Student: The target is transcription-repair coupling factor from Pseudomonadota, possibly a single domain of it: MSHTLLTTEELSAKIKYDARTIREQLKDAVLLEGVHYIRPFGRRKILYVWEIIERDLFGQGTVAIPMANGGVCHG

The starting binder is this nanobody: QLQLVESGGGLVQAGGSLRLSCTASGSTLIMGWFRQGPGKEREFVAYIDDNGRYIYYADSVKGRFTISRDNAKNTLYLQMNSLKSEDTAVYYCAAEYFEYHIGRSVWGKGTRVTVSS

Structure prediction before any mutation:
């Protein structure tokens, strides 16, 4: 099965985060080079791998996230 | 590890044509061609993604070279037309792929193209 490569703007349309949020808050925090996106041969273009992003961000829905007051959130 | 094997290099007269092939041992996301001329650094030639949506050429070859791939055969092609002596180089196939959710890159050993005047 081939992977679906997306530009930042195409990913924005799929996950409903604007492109600036993807670049500034998601890239390299939760969307990792070599895992969720590639720069083909180290060049400037960034291409996101949709199936891996879909799996990691949306596939298993349950992550226990501690809150400051000791509560737990599921994402 | 994914393996890449290039073929199709040889001696060709200026103005002529040559087609390079590169067979991969498995699926890839991106495949491309690089080249290294005598006494020069390796330079980018072209790359193509797995469905042909993202195709990019170096300015020096645009309009003369065409990259393509046949995913049923895991094979990358470079059609080189209107060859010039400046195109003399070792041509390297390269690929980027995922193995166990980790992105990897791999390079072939190269195939020599000599363009004579």
């Amino acid at each position: 099965m081939s992977h679906t490569l997306l530009t930042t703007e195409e990913l924005s349309a799929k996950i409903k985060y604007d492109a600036r949020t993807i670049r500034e808050q998601l890239k390299d925090a939760v969307l990792l080079e070599g895992v969720h996106y590639i720069r083909p041969f180290g060049r400037r273009k960034i291409l996101y791998v949709w199936e891996i992003i879909e799996r990691d961000l949306f596939g298993q829905g349950t992550v226990a996230i501690p809150m400051a007051n000791g509560g737990v959130c599921h994402g | 590890q994914l393996q890449l094997v290039e073929s199709g290099g040889g001696l060709v007269q200026a103005g002529g044509s040559l087609r390079l092939s590169c067979t991969a041992s498995g699926s890839t996301l991106i495949m491309g061609w690089f080249r290294q001329g005598p006494g020069k650094e390796r330079e980018f030639v072209a790359y193509i993604d797995d469905n042909g949506r993202y195709i990019y050429y170096a300015d020096s070859v645009k309009g003369r070279f065409t990259i393509s791939r046949d995913n049923a055969k895991n094979t990358l092609y470079l059609q080189m037309n209107s060859l010039k002596s400046e195109d003399t180089a070792v041509y390297y196939c390269a690929a980027e792929y995922f193995e166990y959710h980790i992105g990897r890159s791999v390079w072939g050993k190269g195939t020599r193209v000599t363009v004579s005047s």

Where do they meet?

Tutor: Mostly at the target's loops. Target Phe41 is surrounded by binder Ile30, Phe34, Tyr47, Ala94 and Glu96, several of which also touch target Pro40. Binder Phe98 covers a hydrophobic patch including target Ile38, Val49 and Ile52, while binder Arg53 and Tyr54 reach Glu10 in a target helix. Numbering runs sequentially along each chain, not by an antibody scheme. All structures and binding effects here are computed, not measured.

Student: What do Y47F and A94V do to the starting binder, our baseline?

Tutor: This mutant comes out behind in the prediction. Binder Tyr47, in the framework, lies against target Pro40 and Phe41, and binder Ala94 also touches Phe41. The mutant cannot be placed reliably, so either the missing hydroxyl or valine's extra bulk could be responsible.

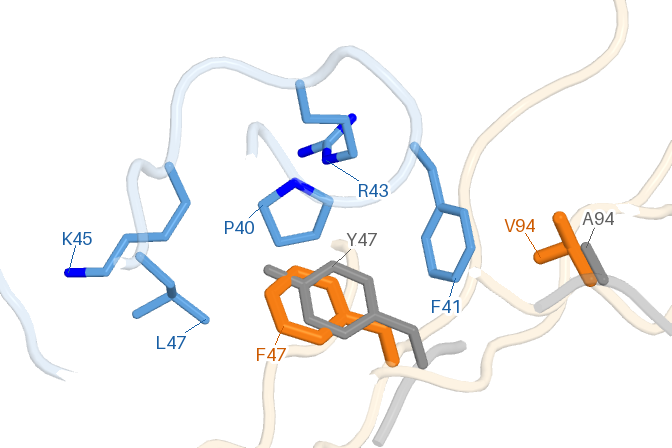
Y47F and A94V near target Pro40, Phe41 and Arg43, with old side chains gray, new ones orange and target residues blue. Throughout, dashed lines are the polar contacts of just the one model drawn; only those that persist from model to model count as bonds in the text.

Student: How about L29Y with E96Y?

Tutor: The modelled interaction gets much weaker. In the baseline, binder Leu29 in CDR1 touches target His3, while binder Glu96 in CDR3 rests on target Pro40 and Phe41 and hydrogen-bonds to the Phe41 backbone. Tyrosine may be unable to reproduce that bond's geometry, but there is no dependable pose to check.

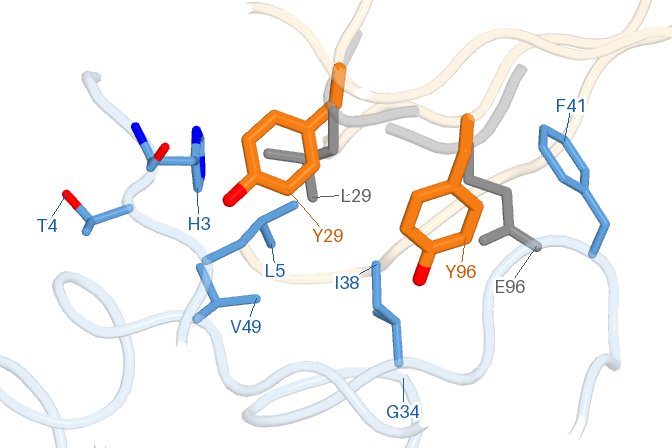
L29Y and E96Y with target His3, Ile38 and Phe41.

Student: And I30Y with F98V?

Tutor: That pair is computed to be strongly unfavorable. Binder Ile30 fits against target Ile38, Pro40 and Phe41, and binder Phe98 spans the neighboring hydrophobic patch. The new arrangement is uncertain; tyrosine might crowd the first site while valine underfills the second.

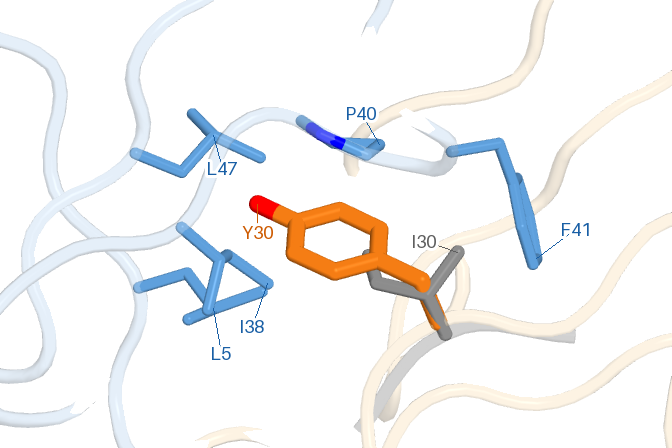
I30Y, laid onto the earlier design's pose, with target Ile38, Pro40 and Phe41.

Student: What happens with M31Y and A94F?

Tutor: They are predicted to destabilize the complex greatly. Binder Met31 only grazes target Phe41, whereas binder Ala94 sits directly against it. No trustworthy pose emerges, though a phenyl ring plausibly needs more room than alanine's site offers.

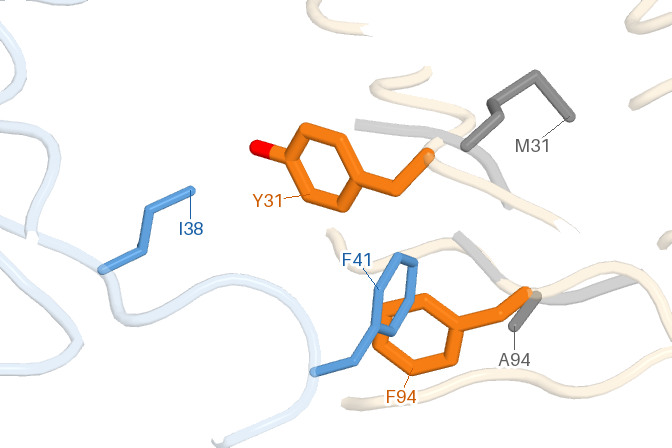
A94F and M31Y, laid onto the earlier design's pose, with target Ile38 and Phe41.

Student: What about Y56W with E96F?

Tutor: This mutant is inferior by the score, and its placement is unclear. Binder Tyr56 has only marginal contact with target Lys45. At binder position 96, phenylalanine cannot make glutamate's side-chain hydrogen bond to the target backbone, which may contribute to the loss.

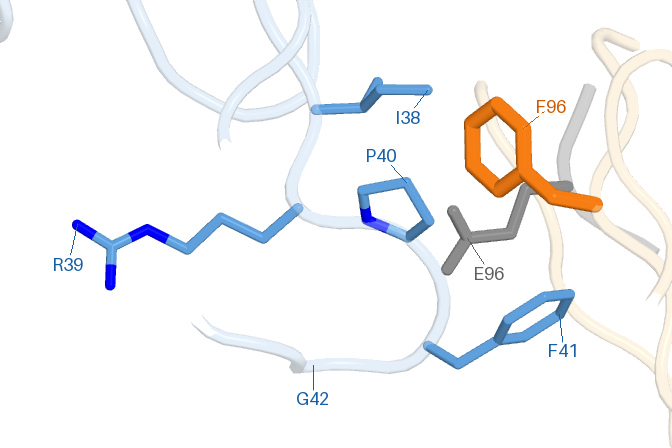
E96F with target Pro40, Phe41 and Gly42.

Student: Suppose M31Y is paired with F98M?

Tutor: The prediction is essentially unchanged, so the baseline stays. Binder Tyr31 skims target Phe41 as methionine does. Binder Met98 leaves the hydrophobic patch for target His3, and binder Tyr47 gains contact with target Arg43. Since M31Y is tolerated here, A94F looks the likelier problem in its earlier pairing.

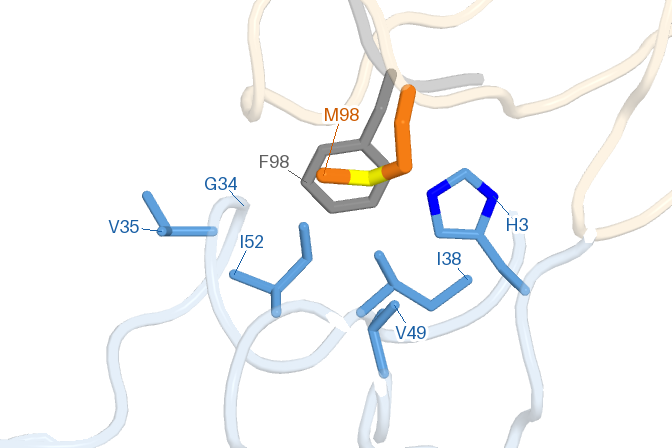
F98M with target His3, Ile38, Val49 and Ile52.

Student: How do I30V and S105E fare?

Tutor: They come out about level with the baseline and are not kept. The shorter binder Val30 holds target Pro40 and Phe41 but loses Ile38. In CDR3, binder Glu105 reaches target Phe41, where serine has no consistent contact. The effects may be small or may cancel.

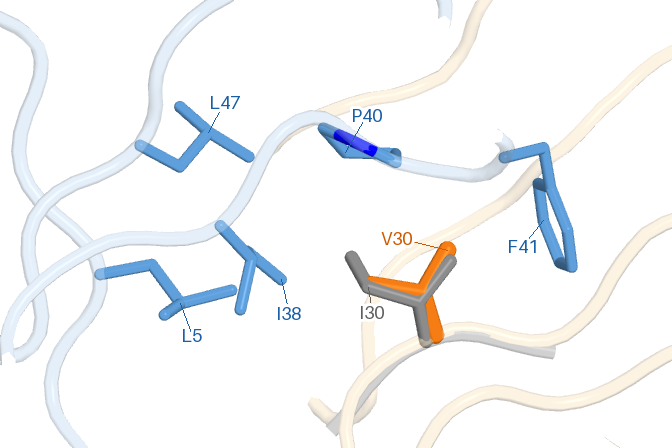
I30V with target Ile38, Pro40 and Phe41.

Student: And G103L with S105E?

Tutor: This mutant comes out ahead in the prediction and becomes the baseline. Binder Gly103, in CDR3, makes a backbone hydrogen bond with target Gly34; leucine trades that for hydrophobic packing against target Ile38. Binder Glu105 again meets target Phe41, while binder Phe98 loses target Val35. Because S105E brings no net gain beside I30V, leucine is the likelier contributor, although neither is tested alone.

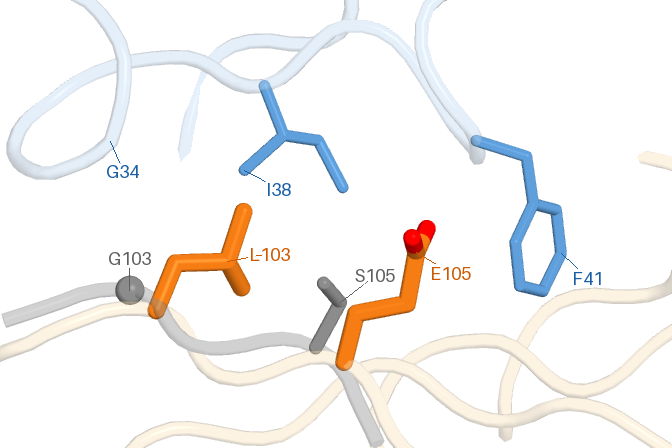
G103L and S105E with target Gly34, Ile38 and Phe41.

Student: From that baseline, what do Y47K and Y54F do?

Tutor: They are computed to be highly unfavorable. Binder Lys47 still touches target Pro40 and Phe41 and even hydrogen-bonds to the Pro40 backbone, but it brings a positive charge close to target Arg43. Binder Phe54, in CDR2, keeps tyrosine's packing on target Leu5, Thr7 and Leu47 but loses the hydrogen bonds to target Glu10 and the Leu5 backbone. Both repulsion and the missing hydroxyl could matter.

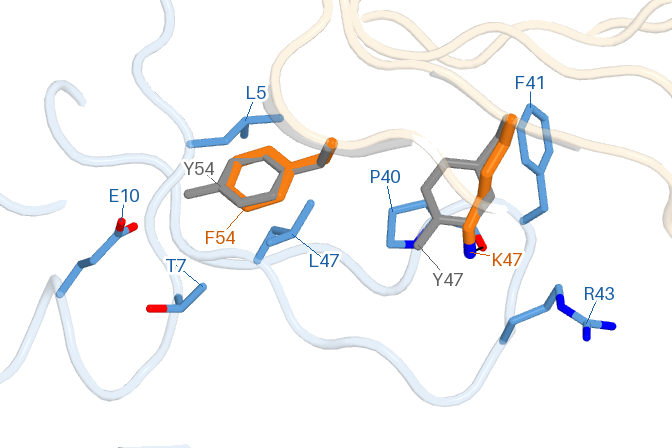
Y54F and Y47K with target Leu5, Glu10, Pro40 and Arg43.

Student: What about I30L and R53Y?

Tutor: The modelled interaction hardly changes, and neither is carried forward. Binder Leu30 retains target Pro40 and Phe41 but not Ile38. Binder Tyr53 makes no lasting contact, giving up arginine's salt bridge to target Glu10 and hydrogen bond to the target Leu5 backbone. Elsewhere, binder His101 gains a hydrogen bond to target Arg55, and binder Glu96 loses target Pro40. Arginine's bonds may be dispensable, or compensated here.

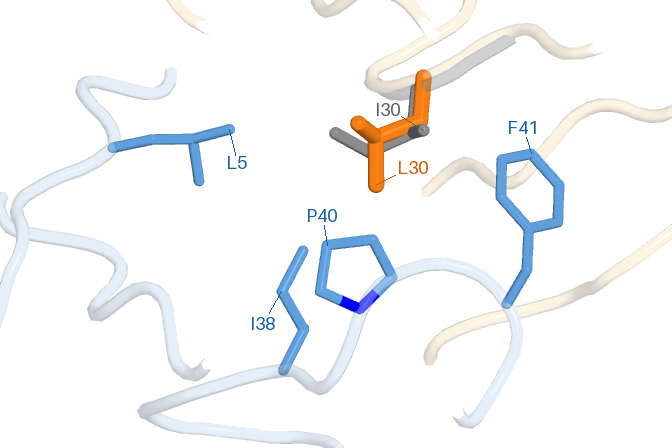
I30L with target Ile38, Pro40 and Phe41.

Student: And I102P with E105G?

Tutor: It is roughly a tie by the score, so the baseline holds. Binder Pro102 touches target Gly34, where isoleucine has no regular partner, and binder Leu103 gains a backbone hydrogen bond to that glycine. Binder Gly105 loses contact with target Phe41, which suggests that the glutamate is not essential.

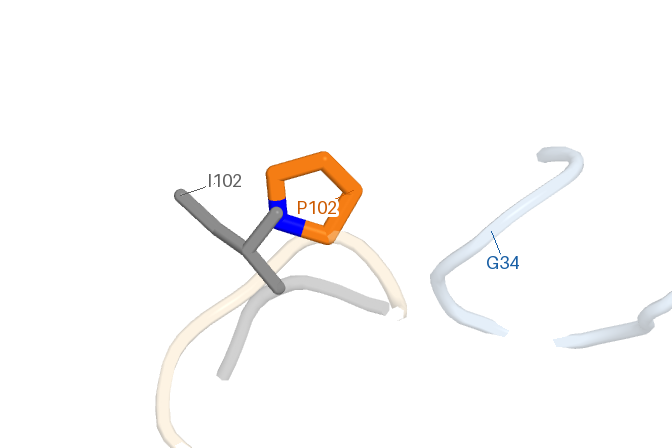
I102P with target Gly34.

Student: What is the result for Y47R and R53Q?

Tutor: The mutant falls far behind in the prediction, with no reliable pose. Glutamine cannot keep binder Arg53's salt bridge to target Glu10. Arginine at binder position 47 could be repelled by target Arg43, as lysine may be, though that remains an inference.

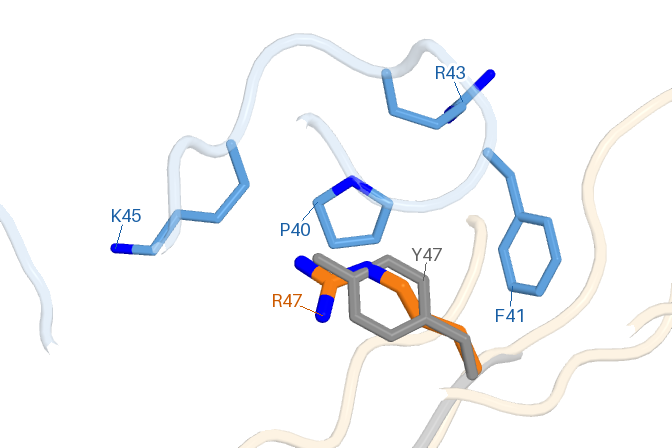
Y47R with target Pro40, Phe41 and Arg43.

Student: How about G32W and A94S?

Tutor: Together they are predicted to destabilize the complex severely. Binder Gly32 lies just within reach of target Phe41, so tryptophan could take space that the ring needs. Serine also adds polarity where binder Ala94 offers a nonpolar contact. The mutant's position is too uncertain to confirm either idea.

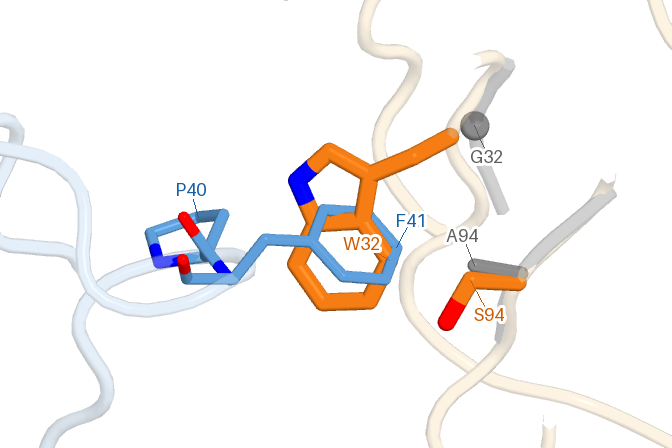
G32W and A94S, laid onto the earlier design's pose, with target Pro40 and Phe41.

Student: And Y47I with E96W?

Tutor: That mutant is far inferior by the score and has no settled placement. Both original binder residues hold target Pro40 and Phe41. Isoleucine lacks tyrosine's flat ring and hydroxyl, and tryptophan lacks glutamate's hydrogen-bond acceptors, so the pair probably disrupts the fit around that loop.

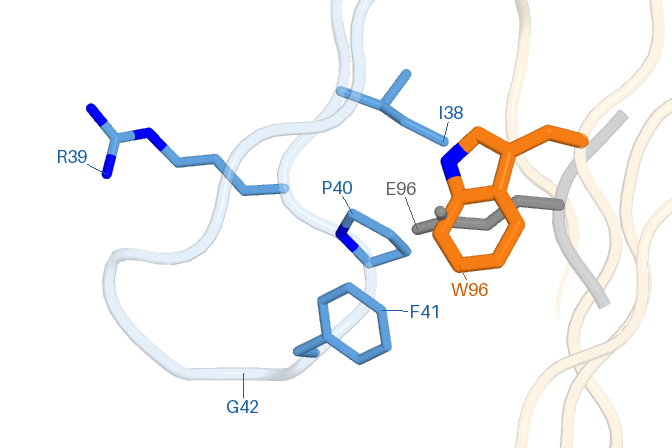
E96W with target Pro40, Phe41 and Gly42.

Student: What do Y56P and L103V do?

Tutor: The modelled interaction gets stronger, and both mutations enter the baseline. Binder Val103 keeps leucine's contact with target Ile38 and adds packing and a backbone hydrogen bond with target Gly34. Binder Pro56 gives up the packing and hydrogen bond that tyrosine by now makes with target Lys45, and binder Leu29 loses target Leu5. Valine's fit is a plausible reason for the gain, but proline might help through backbone shape, which the contacts do not reveal.

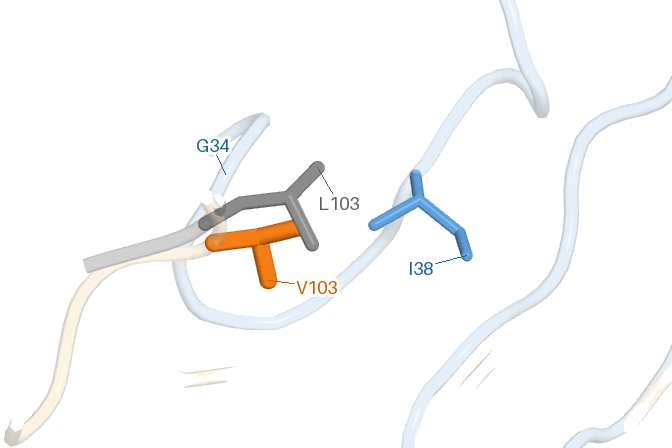
L103V with target Gly34 and Ile38.

Student: What about D50S with V103A?

Tutor: This pair is computed to be unfavorable. Binder Asp50, in CDR2, now only brushes target Ser2 and His3, whereas serine hydrogen-bonds to the His3 backbone. Binder Ala103 keeps its hold on target Gly34 but loses Ile38. Binder Leu29 and Ile30 gain target Ile38 and Leu5, respectively. Losing valine's packing may outweigh these additions, though D50S could also carry a cost.

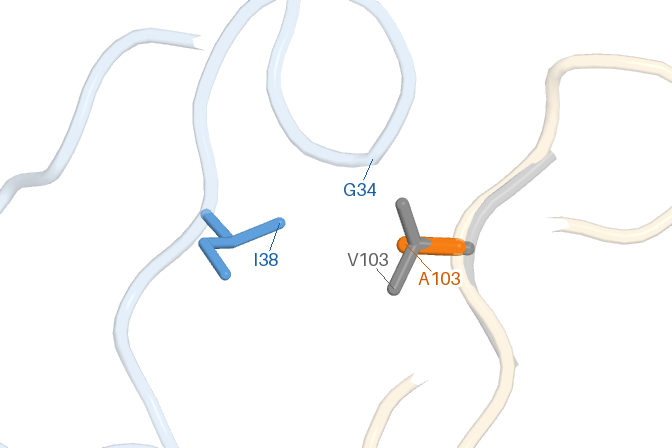
V103A with target Gly34 and Ile38.

Student: Which design is best overall?

Tutor: The one carrying Y56P, G103V and S105E relative to the start. It comes out far ahead of the starting design in the prediction, with moderate confidence in its modelled interface. Its sequence is: QLQLVESGGGLVQAGGSLRLSCTASGSTLIMGWFRQGPGKEREFVAYIDDNGRYIPYADSVKGRFTISRDNAKNTLYLQMNSLKSEDTAVYYCAAEYFEYHIVREVWGKGTRVTVSS

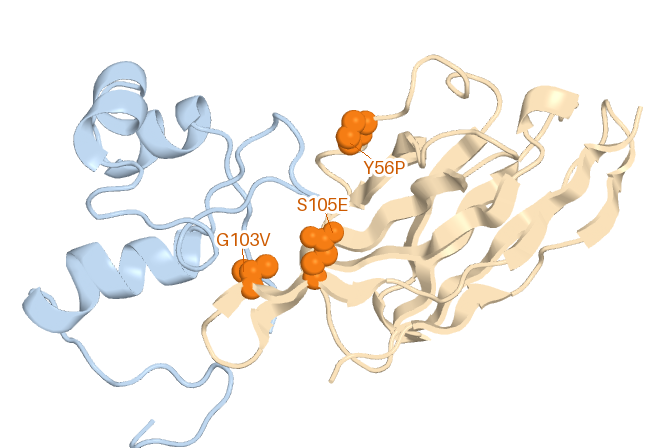
The whole final complex, with the target pale blue, the binder pale orange and side chains that differ from the start as orange spheres.

Student: So what does this target want from a binder?

Tutor: The predictions favor a close fit around target Pro40 and Phe41. On the binder, that means an aliphatic residue at 30, small residues at 32 and 94, tyrosine at 47, and glutamate at 96 to bond with the target backbone. They also favor keeping binder Tyr54, whose hydroxyl reaches target Glu10, and a branched hydrophobic residue at 103, where valine meets both target Gly34 and Ile38. Binder position 98 appears to accept phenylalanine or methionine, and 53 and 105 seem more forgiving.

The mutations come in pairs, so these individual preferences are inferences. With that caution, the predictions argue against adding bulky rings at binder positions 30, 32, 94 and 96, and against a positive charge at 47 beside target Arg43.